# Reading a minibinder's interface with a Helicobacter WYL domain protein

The target is a WYL domain-containing protein from Helicobacter.

Target sequence: MLDERENPKDTPKILIKNHHIESPASIEHIFLQLKQASCHYQTIKFTYEEKKREANPYALTHHNGIWYLLAEEKGILKYFTLSKISCLNVLQGFKPSEKIIDAINQSLTAWISQNPILVRLCISNEAREYIFRKNFLIKYKIIEESQRDFIVECHFSYEGEVLNLAKCFLPFIRILSPQSLQEKLERELRDYLNLRDKG

Starting binder sequence: SDEALRKLYRKAQRLVRKAMRRQRRKTGGSKGEIAVKDWLAIAESLFQEYLSYLRSQGYNLSPEEIQQVKRIAYSLRLSAILDLINQ

The two are predicted to dock like this:
């Protein structure tokens, strides 16, 4: 039962609702497994909305704050919301359909991007062990280190991926480039804080 | 133009809804399920319509520009699907 204990004196902060959002580590693990299975064309078995499913994954995509898996089962394409996937097992390989692959490659949307975003992040040393030990960054290059922070350069598939990472680790990650992404992050945080003022 | 793309997007939504209804009638599945052949055919139909529109407006399209038109049409299909799933 959700207990809404909001009090007019209590200012809402940036909130991650524990009841509706899996932990970052749990979601990251499923995401990485699905990305690998999609890239290597491996059949997956999982639970979705309390039913056991078996499907041939092709791509991951993000739309309006929600991650989706595009998978095929017996000639039917299905979109699965990642946060509803559990009990994931990667099985044997399947022969992918060239028609499906070609159609995905024609899209301008970020299906495991053909145009990755090169990003530089300034990360506080306070978060260093957690970020790297939990594999929140894959394929990165450390460019500079200092006593308080370090700078990494890495590629991301889409802008929301960068913004979500930075929000997850506030205030320990700043986006150094592209600066437009840092500006977008700041606007989102301001908009969030302004919701309290509007009502 | 911006209006041509809006018209194309509305067509994408109509075609996707029709394909989703057809699949649901056959299998009793959930919203968002589409037969692969319909999924492919929708993207091609949108591509050909947008290409035809641009040619009717007097554009001489290079092969690279034709690929751009194709990418836009394929992206509209994807956007239509995901928008309908989120409704």
């Amino acid at each position: 039962m959700l207990d809404e204990r909001e009090n007019p004196k209590d200012t809402p902060k940036i909130l991650i609702k524990n009841h509706h959002i899996e932990s970052p580590a749990s979601i990251e693990h499923i995401f990485l497994q699905l990305k690998q299975a999609s890239c290597h064309y491996q059949t997956i078995k999982f639970t979705y909305e309390e039913k056991k499913r078996e499907a041939n994954p092709y791509a991951l995509t993000h739309h309006n704050g929600i991650w989706y898996l595009l998978a095929e089962e017996k000639g039917i394409l299905k979109y699965f919301t990642l946060s509803k996937i559990s009990c994931l097992n990667v099985l044997q390989g399947f022969k992918p359909s060239e028609k499906i692959i070609d159609a995905i490659n024609q899209s301008l949307t970020a299906w495991i991007s053909q145009n990755p975003i090169l990003v530089r992040l300034c990360i506080s040393n306070e978060a260093r062990e957690y970020i790297f030990r939990k594999n929140f960054l894959i394929k990165y290059k450390i460019i500079e280190e200092s006593q308080r922070d370090f700078i990494v350069e890495c590629h991301f598939s889409y802008e929301g991926e960068v913004l979500n990472l930075a929000k997850c680790f506030l205030p320990f990650i700043r986006i150094l480039s592209p600066q437009s992404l840092q500006e977008k992050l700041e606007r989102e945080l301001r908009d969030y804080l302004n919701l309290r003022d509007k009502g | 133009s911006d209006e041509a793309l809006r018209k194309l997007y509305r067509k994408a939504q109509r075609l996707v809804r029709k394909a989703m209804r057809r699949q649901r009638r056959k299998t009793g599945g959930s919203k968002g399920e589409i037969a692969v052949k319909d999924w492919l055919a929708i993207a091609e139909s949108l591509f050909q319509e947008y290409l035809s529109y641009l040619r009717s407006q007097g554009y001489n399209l290079s092969p690279e520009e034709i690929q751009q038109v194709k990418r836009i049409a394929y992206s509209l299909r994807l956007s239509a699907i995901l928008d309908l799933i989120n409704q």

All structures and binding outcomes here come from computation, not from measurement.

## Helix 3 and the backbone of helix 2

The starting binder is our template. Its Y74, in helix 3, rests against target A103, Q106 and S107. How does binding shift, if at all, with Y74F?

Prediction: It shifts downward, and the mutant cannot be placed reliably on the target. Only a hydroxyl is removed, so the ring's polar tip may matter, although no hydrogen bond to the target explains why.

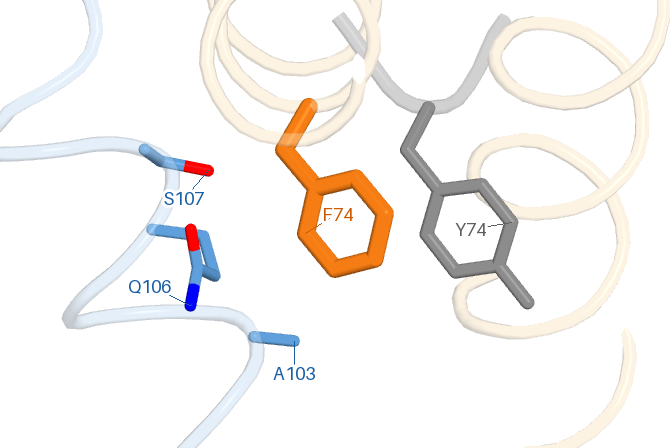
Y74F beside target A103, Q106 and S107, with the old side chain gray, the new one orange and target residues blue. In every panel, a dashed line is a polar contact in that particular model; the text counts only contacts that most of the models share.

Binder V36, in helix 2, forms a backbone hydrogen bond with target G75 and nestles against G75, L77 and I100. Does V36H make the binder stick better?

Prediction: No, it makes binding far worse, and no trustworthy pose emerges. A larger, polar ring probably fits this hydrophobic spot poorly and may strain the backbone bond.

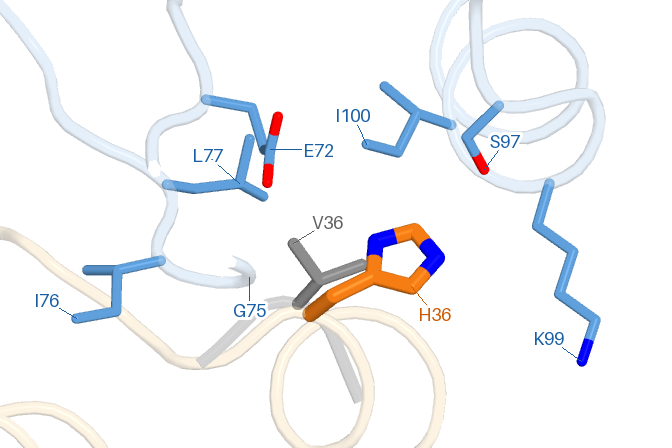
V36H laid onto the template's pose, near target G75, L77 and I100.

Binder L78, in helix 3, touches target Y79 and T109. What happens to binding in the L78F mutant?

Prediction: It likely stays put, and the template keeps leucine. The ring retains target Y79 and trades T109 for I104 and S107, apparently an even exchange.

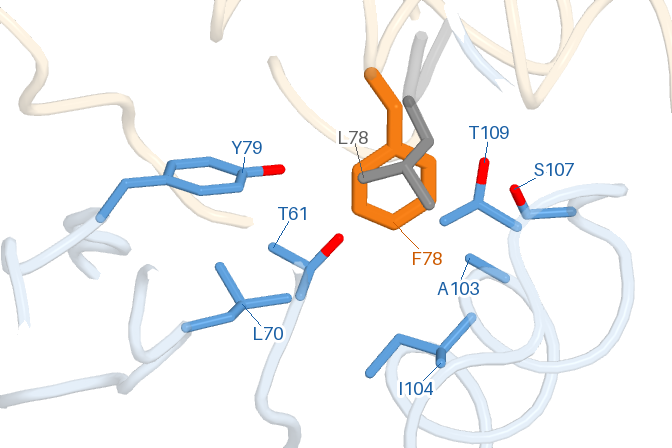
L78F among target Y79, I104, S107 and T109.

Binder R71, also in helix 3, leans on L108 in a target loop. Which way, if any, does R71H move binding?

Prediction: It shifts sharply upward, and this mutant becomes the template. H71 lies against target Q106 and hydrogen-bonds to its backbone. That bond may help in this setting, though the contact alone does not prove it.

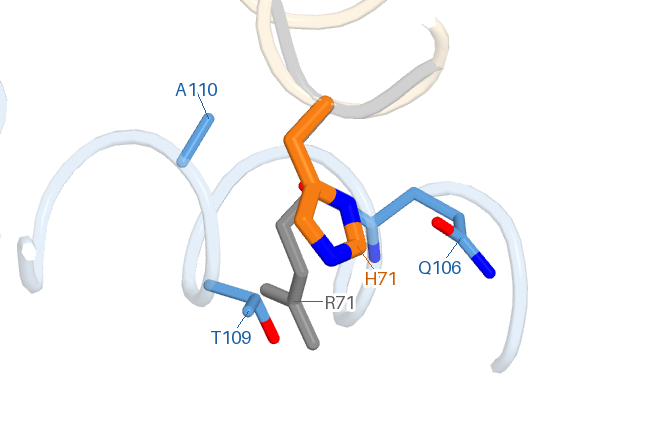
R71H with the old binder laid onto the new pose, near target Q106, T109 and A110.

## The loop and the middle of helix 3

In the template's loop, E33 forms a salt bridge with target R53 and touches I76 and K78. Binder K70, in helix 3, meets target Q106. Do E33M and K70H together improve the grip?

Prediction: No, binding is far worse, and the pose is uncertain. Methionine cannot supply the charge for the salt bridge, a plausible cost, but we cannot separate its effect from that of K70H.

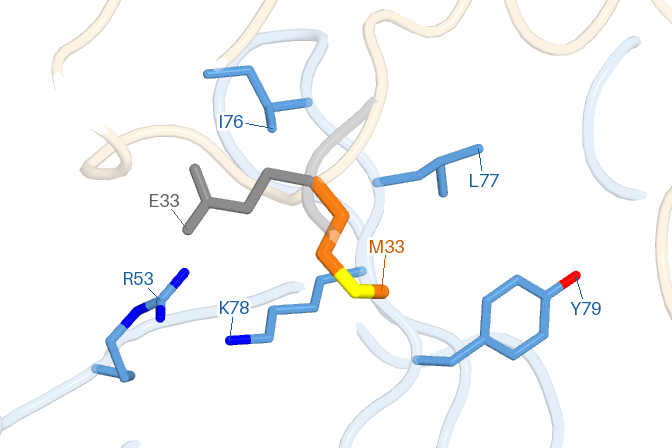
E33M laid onto the template's pose, near target R53, I76 and K78.

In helix 3, binder Y74 now contacts target A103 and Q106, while binder S79 just grazes target H63. What happens when Y74F is paired with S79M?

Prediction: Binding likely drops a long way. F74 keeps both partners and adds target S107, including a hydrogen bond through its own backbone, and M79 reaches target W111. These added contacts do not explain the loss. Y74F was unfavorable alone on the earlier template, so it may contribute here too.

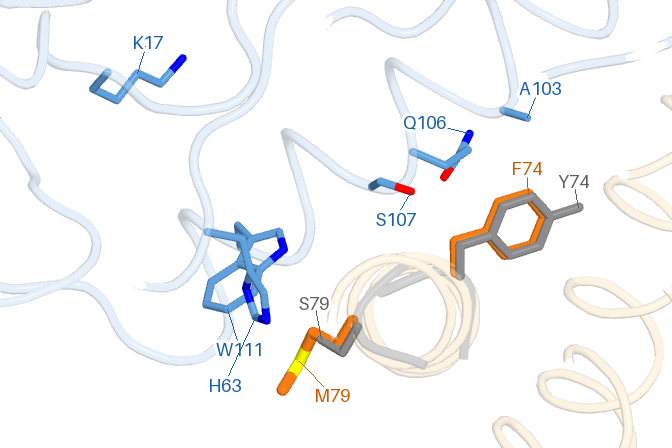
Y74F and S79M with target H63, A103, Q106, S107 and W111.

Binder R77, in helix 3, only brushes target A103 and S107. Can you tell how binding shifts with R77M?

Prediction: It shifts downward. M77 has no lasting contact with the target. Elsewhere, binder V36 gains target I76, and binder Y74 and L78 gain target S107. However, binder S30 loses its hydrogen bond to target K78, and binder W39 leaves target L70. The arginine may help seat the binder indirectly.

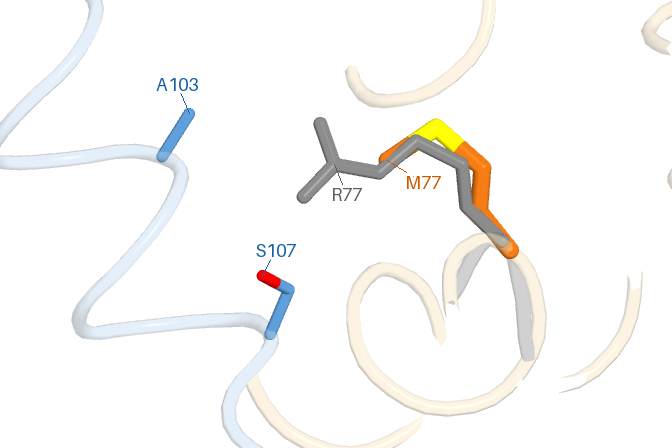
R77M near target A103 and S107.

Back in the loop, binder I34 pairs with target strand residue L77 through a backbone hydrogen bond. Does I34W make the binder hold more tightly?

Prediction: No, it makes binding much worse, with no dependable placement on the target. Tryptophan has the same backbone groups, but its bulk may keep the two chains from lining up.

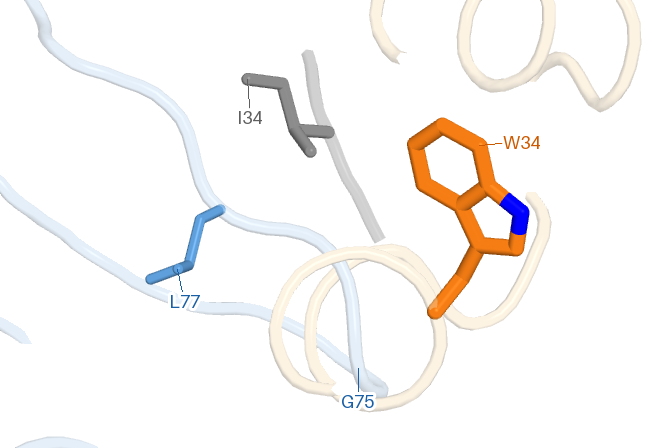
I34W laid onto the template's pose, beside target G75 and L77.

In helix 3, binder H71 touches target Q106 and bonds to its backbone, while binder S75 skims target S107. What becomes of binding with H71Y and S75M?

Prediction: It likely falls steeply. Y71 meets target T109 and A110, M75 meets target W111, and binder Y74 gains target S107. Meanwhile binder W39, K70 and Y74 lose target I104, Q106 and A103, respectively. The larger pair seems to favor the target's loop at the expense of its helix, though neither mutation can be singled out.

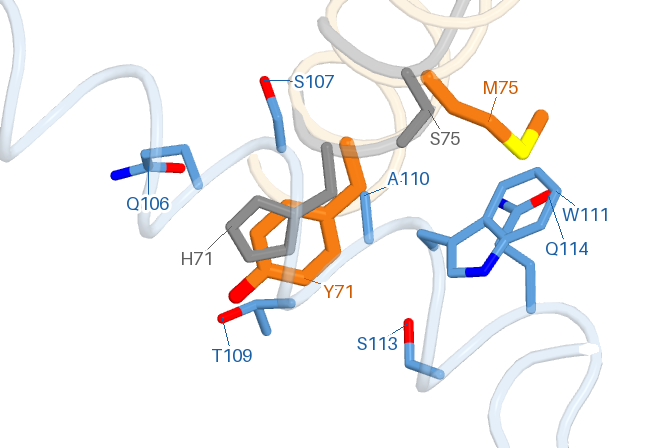
H71Y and S75M with target Q106, S107, T109, A110 and W111.

## The periphery and the target's strands

In helix 1, binder R6 has no regular partner on the target, and binder T27 only just reaches target I76. How does binding respond, if at all, to R6T with T27L?

Prediction: It shifts far downward. Neither new residue holds a contact, but the binder moves, breaking its S30 hydrogen bond to target K78 and its E33 salt bridge with target R53. The cost probably comes from unsettling the loop, through either mutation or both.

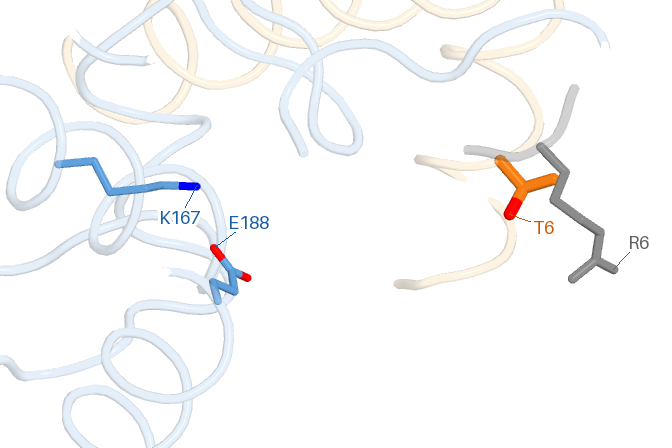
R6T with target K167 and E188.

In the current template, L78 of helix 3 touches only target Y79. Does L78F improve binding in this background?

Prediction: No, it makes binding worse. F78 keeps target Y79 and adds strand residue T61, which does not explain the decline. The ring finds different neighbors in the two backgrounds, and extra bulk seems to earn nothing in either.

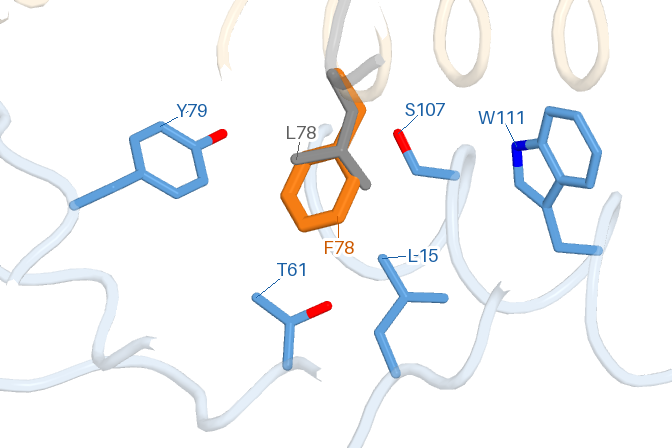
L78F near target T61, Y79, S107 and W111.

Binder M20, in helix 1, and L84, in helix 3, both lack persistent target contacts. What happens to binding with M20F and L84I?

Prediction: It likely goes up, and both mutations join H71 in the template. Neither new side chain engages the target, but binder I34 now nestles against target L77. Altered packing within the binder might position the loop better, although we cannot say which mutation matters.

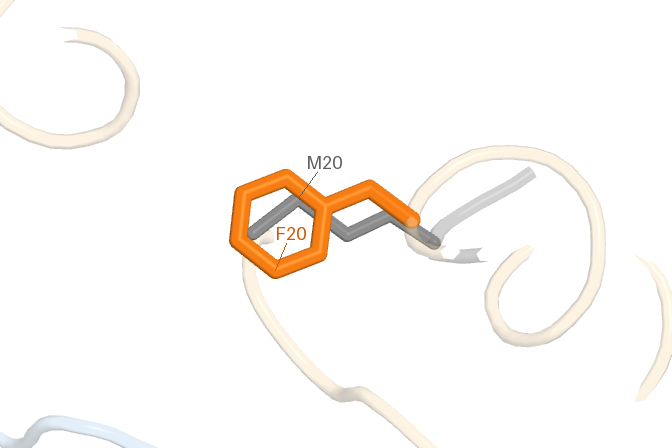
M20F, with no target residue close enough to be drawn.

Binder L82, in helix 3, lies across target strand residues H63, Y68 and Y79. Where does L82S take binding?

Prediction: It shifts strongly downward. S82 still touches target H63 and Y68, and both it and binder N86 hydrogen-bond to Y68, but its contact with target Y79 is gone. Binder W39, H71 and Y74 also lose packing against target I104, Q106 and A103, respectively. New hydrogen bonds apparently cannot replace leucine's hydrophobic cover over these aromatic rings.

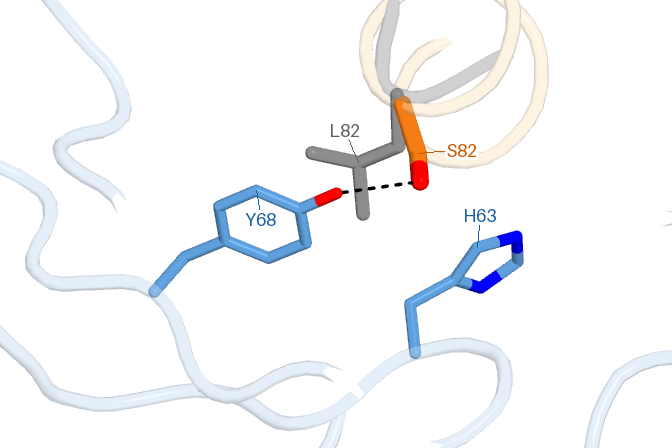
L82S with the old binder laid onto the new pose, beside target H63 and Y68.

## Toward the two ends of helix 3

Binder K70 runs alongside Q106 of the target's helix. Does K70Y make the binder stick better?

Prediction: No, binding weakens. Y70 hardly reaches target Q106, and binder W39 loses target I104. A rigid ring may follow this polar surface less easily than a flexible lysine.

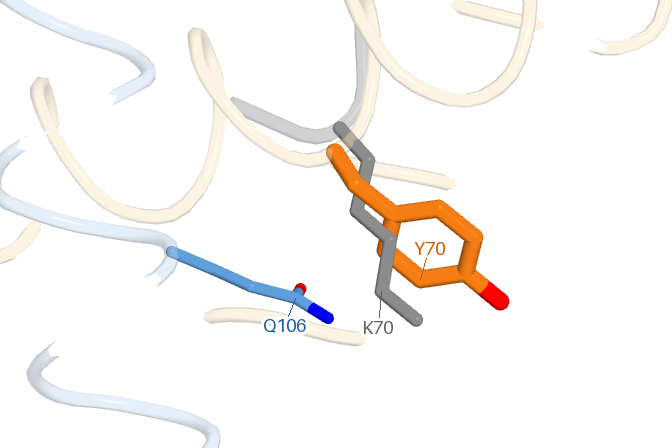
K70Y beside target Q106.

Binder N86, near the C-terminus, makes glancing contact with target N64, I66 and Y68. What does N86L do to binding?

Prediction: It likely stays about level, so the template keeps asparagine. L86 settles against target N64, a polar loop residue that probably offers a hydrophobic side chain little reward.

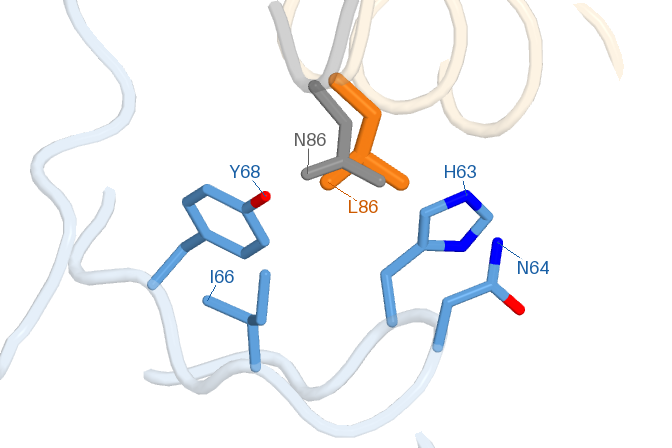
N86L near target H63, N64, I66 and Y68.

Binder H71 now sits against target Q106 and hydrogen-bonds to both its backbone and its side chain. How does binding shift, if at all, with H71R?

Prediction: It shifts upward, and the mutant becomes the template. R71 gives up those bonds and returns to target L108. Histidine was favored before M20F and L84I arrived, and arginine is favored afterward, so the preference may depend on the rest of the binder. The local contacts do not explain the reversal.

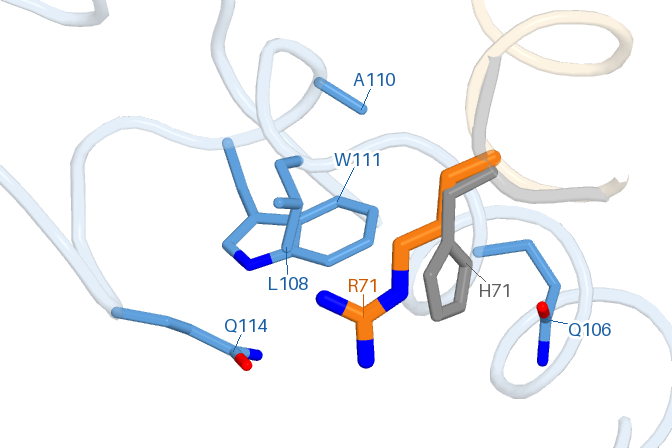
H71R near target Q106, L108, A110 and W111.

## The interface as a whole

This last template is the best design overall, and it is predicted to bind far better than the start. With R71 restored, it differs only by M20F and L84I, neither of which steadily touches the target.

Final binder sequence: SDEALRKLYRKAQRLVRKAFRRQRRKTGGSKGEIAVKDWLAIAESLFQEYLSYLRSQGYNLSPEEIQQVKRIAYSLRLSAILDIINQ

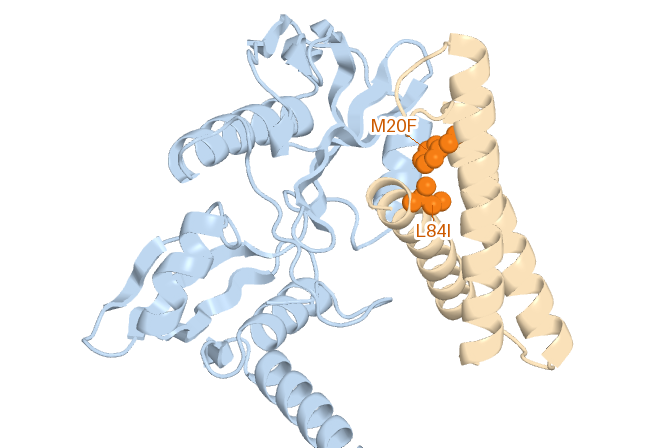
The final complex, with the target pale blue, the binder pale orange and the side chains changed by M20F and L84I as orange spheres.

So what does this target want from a binder? The predictions favor backbone pairing of binder I34 and V36 with target L77 and G75, with modest, branched hydrophobic side chains at both positions. Beside them, they favor keeping the acidic binder E33 against target R53 and the small, polar binder S30 against target K78. Binder W39, never mutated here, sets a large ring among target L70, L77, I100 and A103 and hydrogen-bonds to Y79.

Along binder helix 3, the predictions favor a flexible lysine at 70 by target Q106, tyrosine at 74 by target A103 and Q106, and leucines at 78 and 82 on the aromatic surface around target Y79. Binder position 71 takes arginine or histidine according to context, and 86 tolerates asparagine or leucine. Away from the contact surface, binder F20 and I84 are favored as a pair.

The predictions argue against bulky rings at binder 34 and 36, removing the hydroxyl at 74, replacing the arginine at 77 with methionine, shrinking 82 to a polar residue, and changes that unseat the binder's loop. They also give no reason to chase target W111, since both double mutants that reach it with methionine are expected to bind far worse.